Designing a nanobody against a DUF1269 domain-containing protein

A tryptophan, set between a glutamate and a phenylalanine, marks one loop of the site considered here, on a DUF1269 domain-containing protein from Euryarchaeota. Nearby strands and helices mix aliphatic side chains with charged ones, many of them acidic. The binder is a nanobody, numbered sequentially along its chain. All structures and outcomes here are computed, and none has been tested by experiment.

Target sequence: MTNHEKIMGPVDYLMIRFPGNKFTGKIAPELIDLEKKGIIRIIDLVMILKDANGKLGIVEAKNLEGEAGAAYRELAKRTDEWFSEGDIEALATSLANNTSAALLLFENVWAIKFKAALLEADAELIDMGRIPPETIAKAEKHLKVKGGA

Starting nanobody: DVQLVESGGGSVQAGGSLRLSCAASGKTNFFNGMGWFRQAPGKEREGVAAGYFFLGNTYYADSVKGRFTVSLDNAENTVYLQMNSLKPEDTALYYCAARRPRGTGFLPPEDYAYWGQGTQVTVSS

Predicted starting complex, target first:
């Protein structure tokens, strides 16, 4: 017991669409690697597959087979079902035939120490957000023009 | 609304075989598997065997492993239970059920949202 209270890192969600019914490859191993390194903690992960005829397969990551499934099964002992049946139905309805999707909820564990330092300094977070990549690209272009002055 | 209809129950001598089937109809797109449960007189309903759509994973109670085989026809929303080497202890009312898209396991009854009316299996010694 090293703390009086547990500080939780920021929580994010992702909705990811894949062409075809291929969920495998590098994506699942990269997520598990981030979790094993303590960079993130996976809270919930659900996969939806829609075949060529529109038939749905709804797969919880904790039920995957093999070494990847074993890691997710261990996580499921500590997680709630955060994505509702309604969330799943909404995404499934929007999918084209012969596509798949993933819903991912995770904690940014890497940020816990920084968040703790802010709290110790009595800092208040006033605002936060994500800046679209196009906006960043425009800003970088603008900075190059100003720097040329 | 989802409706489940079991068939294939009956009486058989110990050591015999039966095949149960169950077809789901209605709004069938949003459950992720189907399973078989049984309830003998004076006992609680127990999970027997279950299957997961698309991935084909199957799950069995220890008491039926090696004797029973569950299979799914995803296109027809149908689950089958092949029961071999039947014992008098297998006598029960067998229920078909459709699994919620979210759950904690495959044999707990609380993971299932829709239930059939059951089909009787009687195994005589």
């Amino acid at each position: 017991m090293t703390n009086h209270e547990k500080i939780m890192g920021p929580v994010d969600y992702l909705m990811i669409r894949f062409p075809g019914n291929k969920f495998t490859g590098k994506i699942a191993p990269e997520l598990i690697d981030l979790e094993k390194k303590g960079i993130i903690r996976i809270i919930d992960l659900v996969m939806i597959l829609k075949d060529a005829n529109g038939k749905l397969g709804i797969v919880e990551a904790k039920n995957l087979e093999g070494e990847a499934g074993a890691a997710y099964r261990e996580l499921a002992k500590r997680t709630d079902e955060w994505f509702s049946e309604g969330d799943i139905e909404a995404l499934a309805t929007s999918l084209a035939n012969n596509t798949s999707a993933a819903l991912l909820l995770f904690e940014n564990v890497w940020a816990i120490k920084f968040k703790a330092a802010l709290l110790e300094a009595d800092a208040e977070l006033i605002d936060m957000g994500r800046i679209p990549p196009e906006t960043i690209a425009k800003a970088e272009k603008h900075l190059k023009v100003k720097g040329g002055a | 609304d989802v409706q489940l209809v079991e068939s294939g129950g009956g009486s058989v001598q110990a050591g015999g075989s039966l095949r149960l089937s169950c077809a789901a109809s209605g709004k069938t797109n949003f459950f992720n598997g189907m399973g078989w449960f049984r309830q003998a007189p004076g006992k609680e309903r127990e999970g027997v065997a279950a299957g997961y759509f698309f991935l084909g994973n199957t799950y069995y109670a220890d008491s039926v492993k090696g004797r029973f085989t569950v299979s799914l026809d995803n296109a027809e929303n149908t689950v089958y239970l092949q029961m071999n080497s039947l014992k008098p202890e297998d006598t029960a009312l067998y229920y078909c059920a459709a699994r919620r898209p979210r759950g904690t396991g495959f044999l707990p009854p609380e993971d299932y949202a829709y239930w059939g009316q059951g089909t009787q299996v009687t195994v005589s010694s």

Each candidate is made from, and compared with, the best design so far, called the parent. The starting nanobody has no placement on the target that the model trusts.

1. The first candidate changes Phe31 to Val in CDR1, and Tyr52 to Leu and Phe54 to Tyr in CDR2. It is a better predicted binder. A defined complex now appears, with Leu52 against the target's Asn63 and Tyr54 lying across its strand residues Leu49, Gly57 and Val59. Glycine leaves room for a flat ring to approach the backbone, which may suit the tyrosine. Val31 makes no lasting contact. The credit cannot be divided, and all three replacements are carried forward.

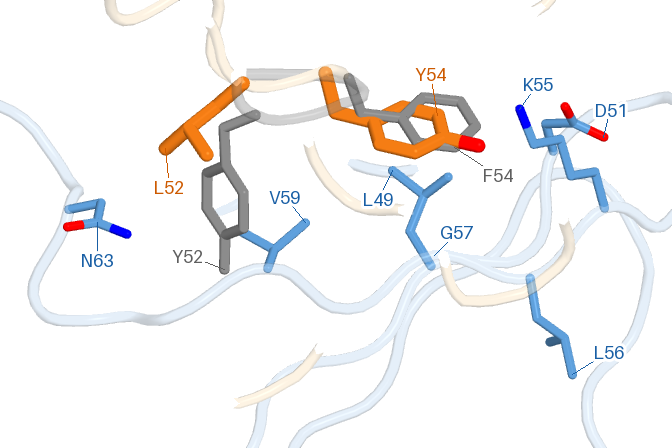
Phe54 to Tyr and Tyr52 to Leu near the target's Leu49, Gly57, Val59 and Asn63, with old side chains gray, new ones orange and target residues blue. In every panel, a dashed line is a polar contact in that particular model; only those that persist from model to model count as bonds in the text.

2. With Arg102 to Met in CDR3, predicted affinity falls sharply. The parent's arginine forms salt bridges with the target's Asp44 and Glu60, lies against Val46 and Glu81, and hydrogen-bonds to the backbone of Phe83. Methionine offers a long, flexible chain but neither charge nor side-chain donors, which probably explains why the model can no longer place the nanobody reliably.

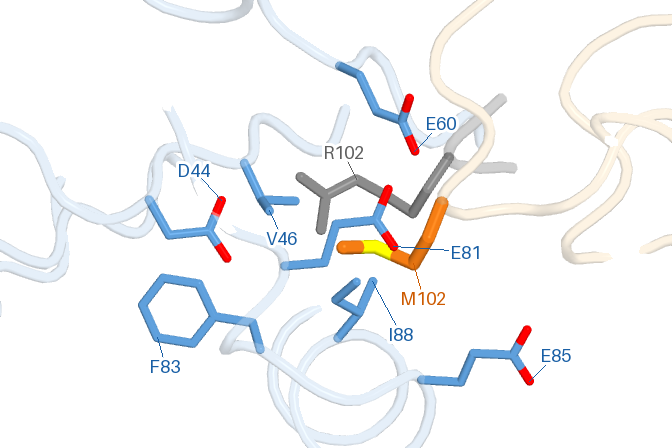
Arg102 to Met, with the target's Asp44, Val46, Glu60, Glu81 and Phe83.

3. Asn57 to Arg in CDR2, together with Asp111 to Ser in CDR3, is expected to hurt. Asn57 hydrogen-bonds to the backbone of the target's Asn63, while Asp111 has no regular partner on the target. The candidate's docking is uncertain. A long arginine may be unable to reproduce a short amide's bond, though the serine could also contribute.

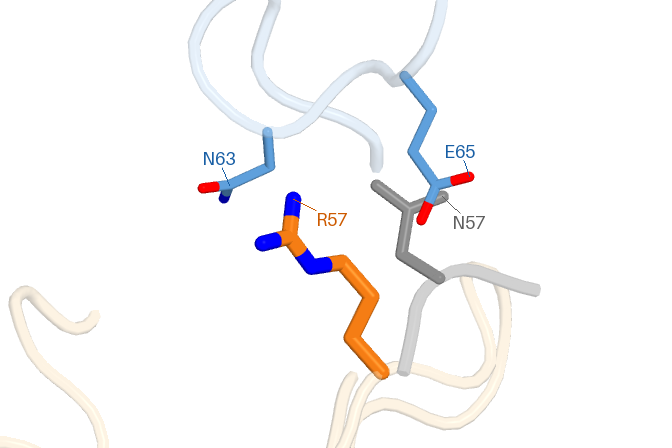
Asn57 to Arg beside the target's Asn63 and Glu65.

4. Changing Phe30 to Gln in CDR1 gives a much poorer predicted binder. The ring sits between the target's strand residues Leu56 and Ile58 and its helix residues Ile88 and Glu89. With glutamine, no dependable complex emerges. A polar amide is presumably a poor cover for this largely hydrophobic patch.

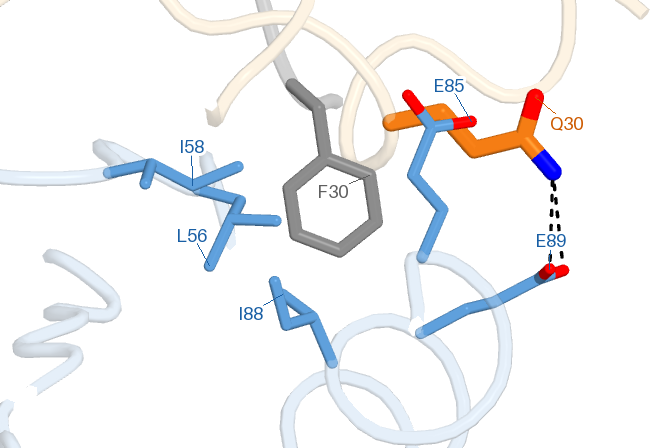
Phe30 to Gln among the target's Leu56, Ile58, Ile88 and Glu89.

5. At the same position, Phe30 to Arg makes the nanobody far less likely to bind, by the model. Arginine could in principle pair with the target's Glu89, but the binding mode becomes unresolved. The ring's contact with Leu56, Ile58 and Ile88 seems to matter more than a complementary charge at the edge of the patch.

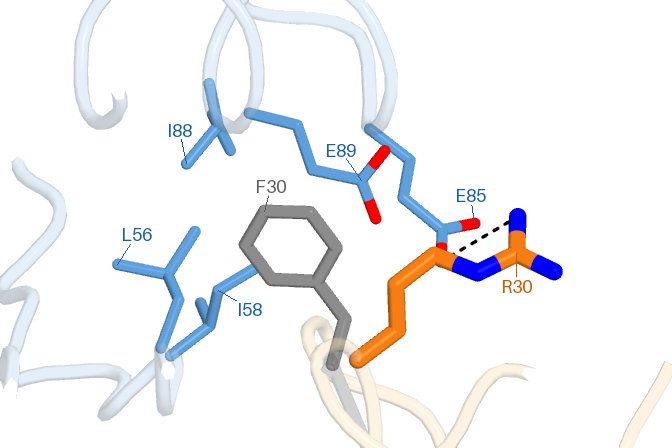
Phe30 to Arg, with the target's Leu56, Ile58, Glu85, Ile88 and Glu89.

6. The candidate carrying Tyr54 to Asn in CDR2 is predicted to bind more weakly. Tyrosine covers the target's Leu49, Gly57 and Val59, and without it the model finds no convincing placement. Asparagine can still hydrogen-bond, so the likely deficit is the ring's broad surface.

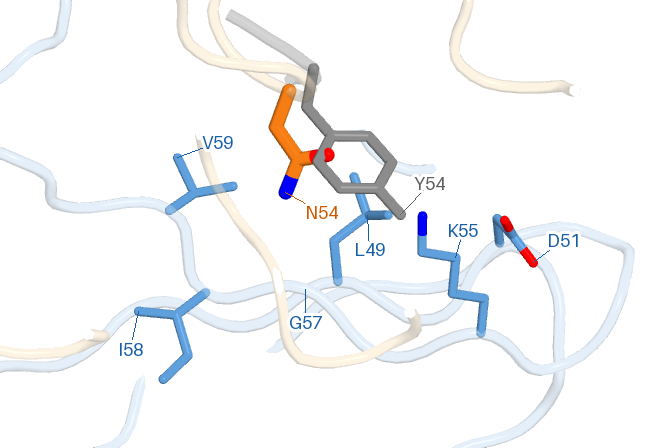
Tyr54 to Asn, with the variant laid onto the earlier design's pose, near the target's Leu49, Gly57 and Val59.

7. Combining Tyr54 to Ala and Leu55 to Tyr in CDR2 with Gly103 to Gln in CDR3 lowers predicted affinity. In the parent, Tyr54 rests on the target's strand, Leu55 meets its Val59 and Asn63, and Gly103 only grazes its Lys62. The candidate has no well-defined orientation. Losing the ring at 54 fits the previous result, but the added bulk at 55 and 103 cannot be judged separately.

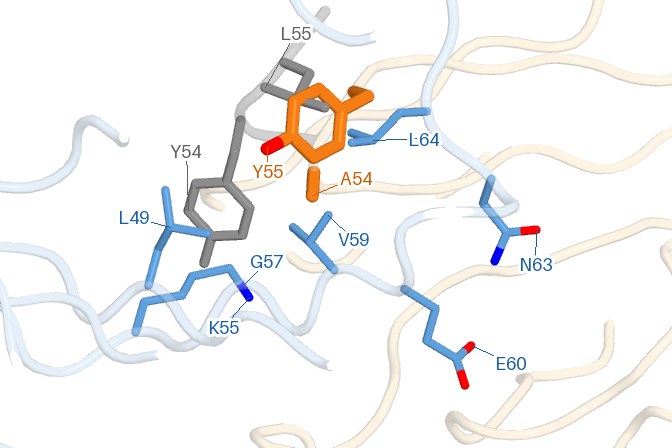
Leu55 to Tyr and Tyr54 to Ala, with the target's Leu49, Gly57, Val59 and Asn63.

8. Arg102 to Lys in CDR3 is expected to hurt badly. The positive charge survives, yet the model loses track of the complex. Arginine's planar guanidinium donates hydrogen bonds in several directions, reaching the target's Asp44, Glu60 and Phe83 backbone together. Lysine's shorter chain and compact amino group probably cannot span that arrangement.

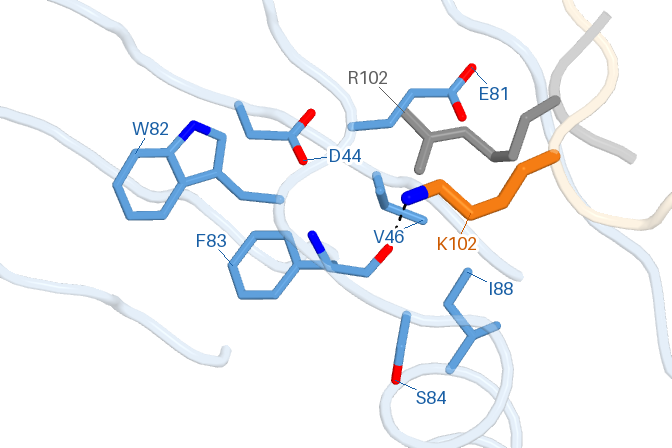
Arg102 to Lys near the target's Asp44, Val46, Glu81, Trp82 and Phe83.

9. Asn32 to Asp in CDR1 comes with Arg102 to Tyr in CDR3, and predicted affinity drops steeply. Asn32 only brushes the target's Ile58, whereas Arg102 holds the salt bridges to Asp44 and Glu60, which a neutral ring cannot make. No trustworthy placement remains. Given the earlier results at 102, losing the arginine could account for this, leaving the aspartate's effect unknown.

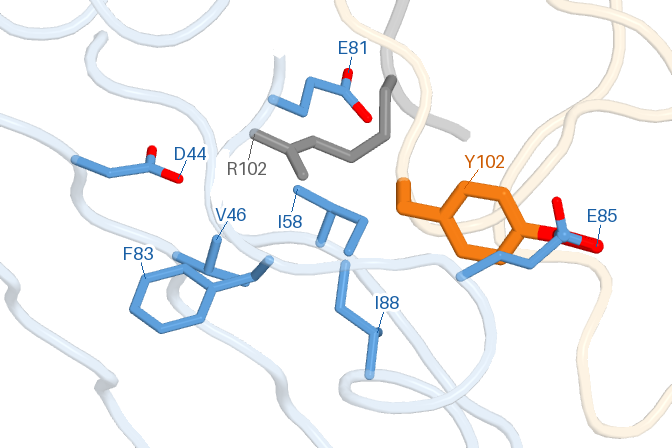
Arg102 to Tyr, with the target's Asp44, Val46, Ile58, Glu81 and Phe83.

10. With Arg99 to Leu in CDR3, the nanobody is predicted to bind more tightly. Neither side chain keeps contact with the target. Elsewhere, the binder's Asn32 settles against the target's Ile58 and hydrogen-bonds to its backbone, and the binder's Asn57 gains a hydrogen bond to the target's Glu65. The effect looks indirect, perhaps through how the loops sit together. This candidate becomes the parent.

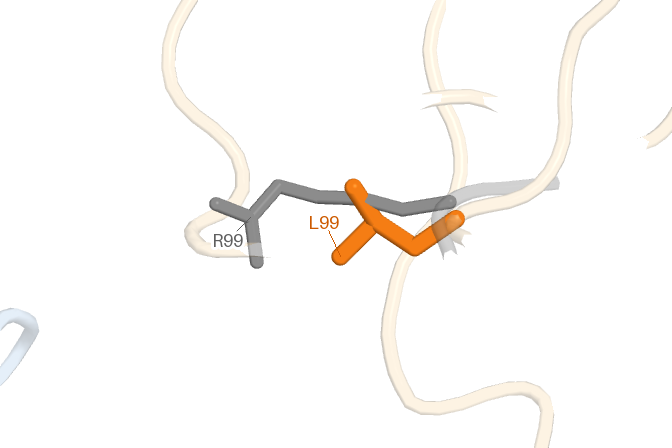
Arg99 to Leu, with no target residue close enough to be drawn.

11. Pairing Phe30 to Asn in CDR1 with Tyr54 to Asp in CDR2 yields a far poorer predicted binder. In this parent, Phe30 contacts the target's Ile58, Glu85, Ile88 and Glu89, and Tyr54 its Leu49, Lys55 and Gly57. Both rings give way to small polar groups, and the docking becomes unreliable. The outcome fits the single polar replacements at each position, though their shares here are unknown.

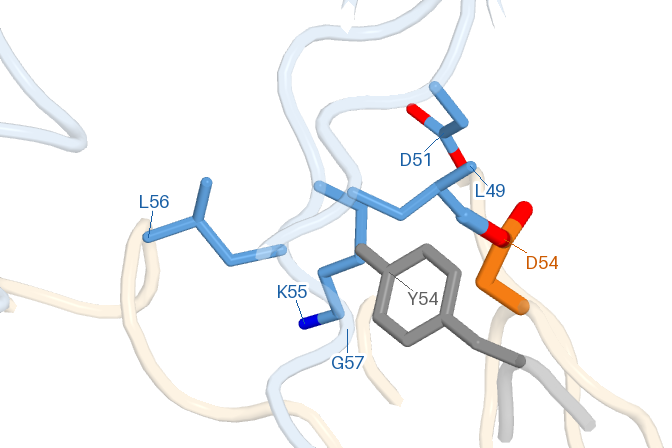
Tyr54 to Asp near the target's Leu49, Asp51, Lys55 and Gly57.

12. Gly105 to Glu and Phe106 to Val, both in CDR3, raise predicted affinity. Gly105 had no stable contact, Phe106 only skimmed the target's Lys62 and Asn63, and neither new residue engages the target consistently. However, the binder's Phe30 gains a backbone-to-backbone hydrogen bond with the target's Leu56 and contact with Gly57, and the binder's Thr104 now meets the target's Glu60. The bond from the binder's Asn57 to Glu65 is lost. The pair may let the loops seat better, and both replacements are kept.

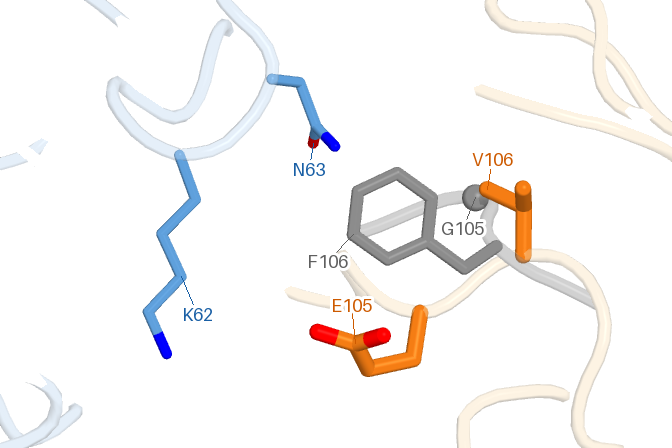
Phe106 to Val and Gly105 to Glu, with the target's Lys62 and Asn63.

13. Introducing Phe30 to Leu in CDR1 and Tyr54 to Phe in CDR2 makes binding less likely, by the model. The complex stays defined. Leu30 keeps the target's Ile58 and Glu89 and adds Glu85, but gives up Leu56, Gly57, Ile88 and Ala92, along with the backbone bond. Phe54 still covers the target's Leu49 and Gly57 and also touches Lys55 and Leu56, but lacks tyrosine's hydrogen bond to the Leu56 backbone. The binder's Thr104 gains a bond to the target's Lys62. Hydrophobic character seems enough to hold the orientation, while the smaller side chain at 30, the missing hydroxyl at 54, or both may explain the decline.

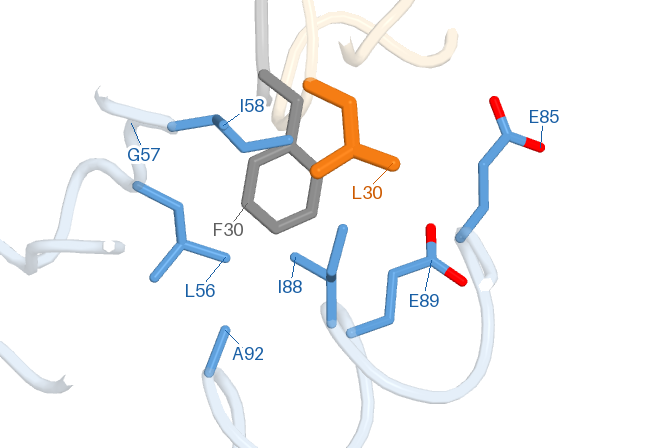
Phe30 to Leu among the target's Leu56, Ile58, Glu85, Ile88, Glu89 and Ala92.

14. After Leu55 to Lys in CDR2, the nanobody is predicted to bind much more weakly. Leucine nestles against the target's Val59, Asn63 and Leu64, while lysine finds no steady partner. Other binder residues lose contacts too: Phe30 its backbone bond to Leu56, Tyr54 its contact with Gly57, and Asn57 its bond to the Asn63 backbone. A charge is costly to bury against nonpolar residues, and its introduction here appears to unsettle the wider interface.

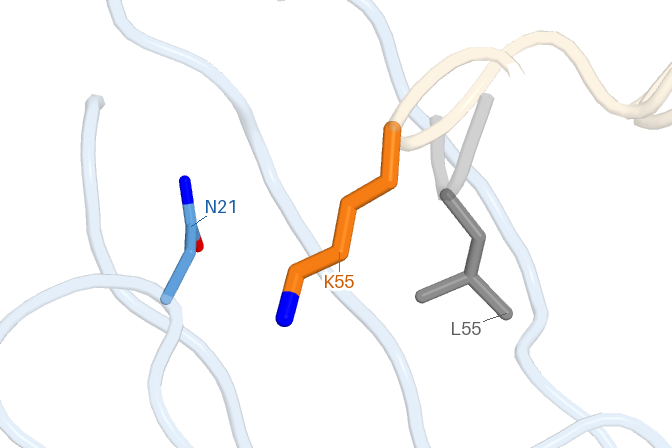
Leu55 to Lys, with the old binder laid onto the new pose and the target's Asn21 drawn.

15. Predicted affinity falls a long way with Arg102 to Gln in CDR3. The parent's arginine bridges the target's Asp44 and Glu60 and lies along Val46, Glu81 and Ile88. Glutamine has donors but is shorter and neutral, and the model cannot settle on a complex. Taken with methionine and lysine, it suggests that the site needs reach, charge and donor geometry together.

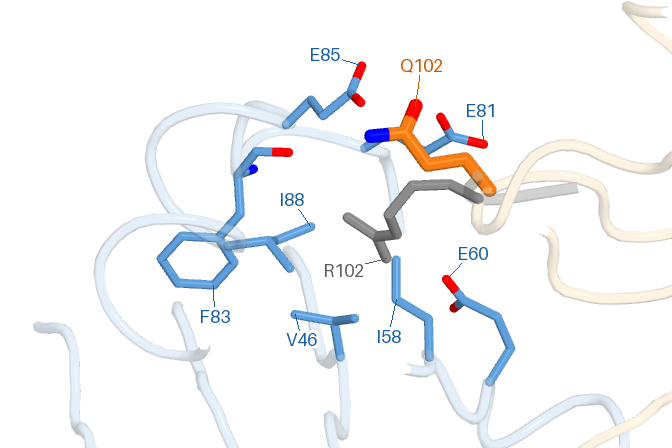
Arg102 to Gln, with the variant laid onto the earlier design's pose, near the target's Val46, Glu60, Glu81 and Ile88.

16. Pro101 to Trp in CDR3 is expected to hurt considerably. Proline touches the target's Glu85, and tryptophan extends this to Ile58, Ser84 and Ile88, so the contacts alone do not explain the result. Proline may hold the backbone in a shape that presents the neighboring Arg102, or the indole may crowd the site.

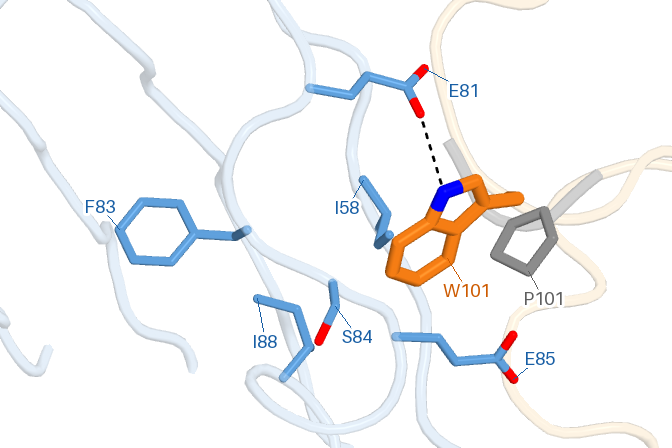
Pro101 to Trp beside the target's Ile58, Ser84, Glu85 and Ile88.

17. A candidate with Tyr54 to Gln and Asn57 to Thr in CDR2, plus Thr104 to Gly in CDR3, is far less likely to bind, by the model. The parent's Tyr54 covers the target's Leu49 and Gly57 and bonds to the Leu56 backbone. Its Asn57 bonds to the Asn63 backbone and touches Glu65, and its Thr104 meets Glu60 while bonding to Asn63 through its own backbone. With all three altered, the placement is uncertain, and no single replacement can be blamed.

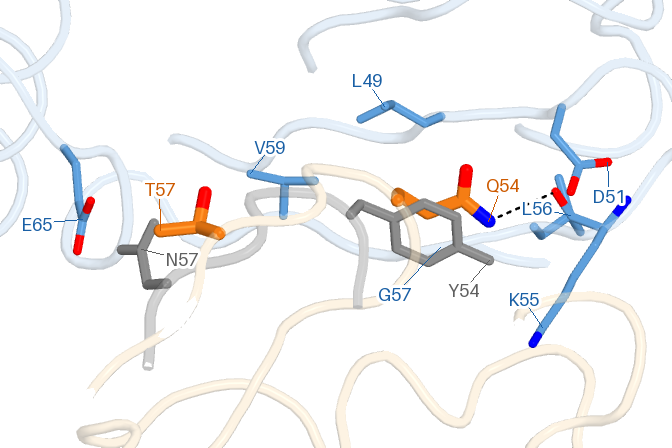
Tyr54 to Gln and Asn57 to Thr, with the target's Leu49, Leu56, Gly57 and Glu65.

18. Pro108 to Lys in CDR3 gives a better predicted binder. Neither residue has a persistent target contact, and a hydrogen bond from the backbone of the binder's framework Asn74 to the target's Lys55 disappears, so the contacts do not explain the gain. A freer loop or distant attraction to the acidic surface might contribute. The replacement is kept.

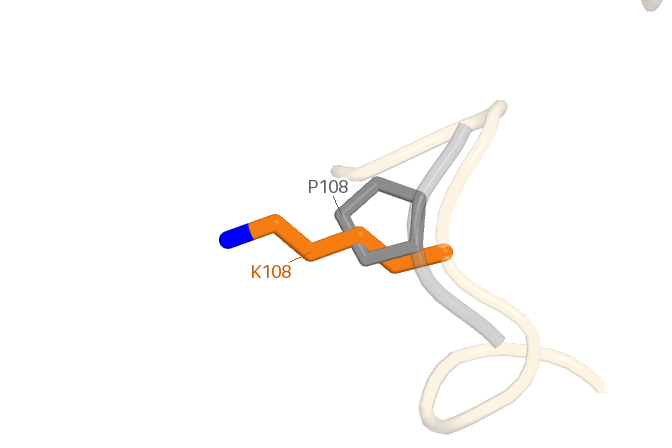
Pro108 to Lys, with no target residue near enough to be drawn.

Candidate 18 is the best overall, a far better predicted binder than the start, with a confidently modeled interface. It carries Phe31 to Val, Tyr52 to Leu, Phe54 to Tyr, Arg99 to Leu, Gly105 to Glu, Phe106 to Val and Pro108 to Lys.

Final nanobody: DVQLVESGGGSVQAGGSLRLSCAASGKTNFVNGMGWFRQAPGKEREGVAAGLFYLGNTYYADSVKGRFTVSLDNAENTVYLQMNSLKPEDTALYYCAALRPRGTEVLKPEDYAYWGQGTQVTVSS

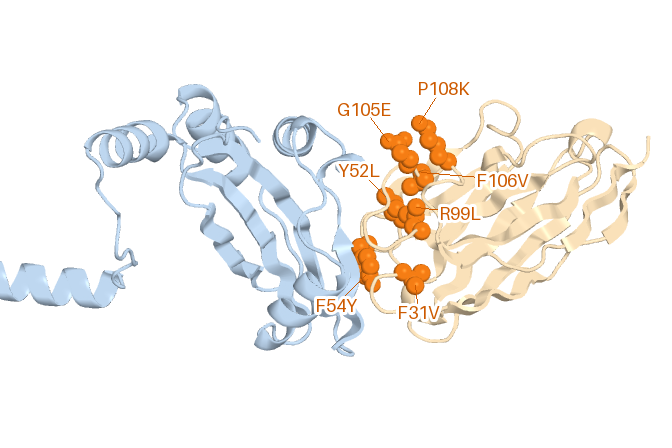
The whole final complex, with the target pale blue, the binder pale orange and side chains that differ from the start as orange spheres.

Against this target, the predictions favor an arginine at binder position 102, bridging the target's Asp44 and Glu60 and bonding to its Phe83 backbone, with proline rather than tryptophan just before it. They also favor nonpolar cover for the target's strands: phenylalanine at 30 between Leu56, Ile58 and Ile88, an aromatic ring at 54 (tyrosine in the best design) over Leu49 and Gly57, and leucine at 55 against Val59 and Leu64.

Polar contacts surround this core in the final model, though their individual worth is untested. The binder's Asn29, Asn32 and Asn57 bond to the target backbone, and its framework Asn74 and Asn77 to the target's Lys55. The binder's Arg100 pairs with the target's Glu81, and its Glu105 now pairs with the target's Lys62.

The predictions argue against polar or charged replacements at 30, 54 and 55, and against every substitute tried for Arg102, even lysine. Once the complex is defined, they favor leaving these anchors intact and varying CDR3 positions with little direct contact, where all the later gains arise.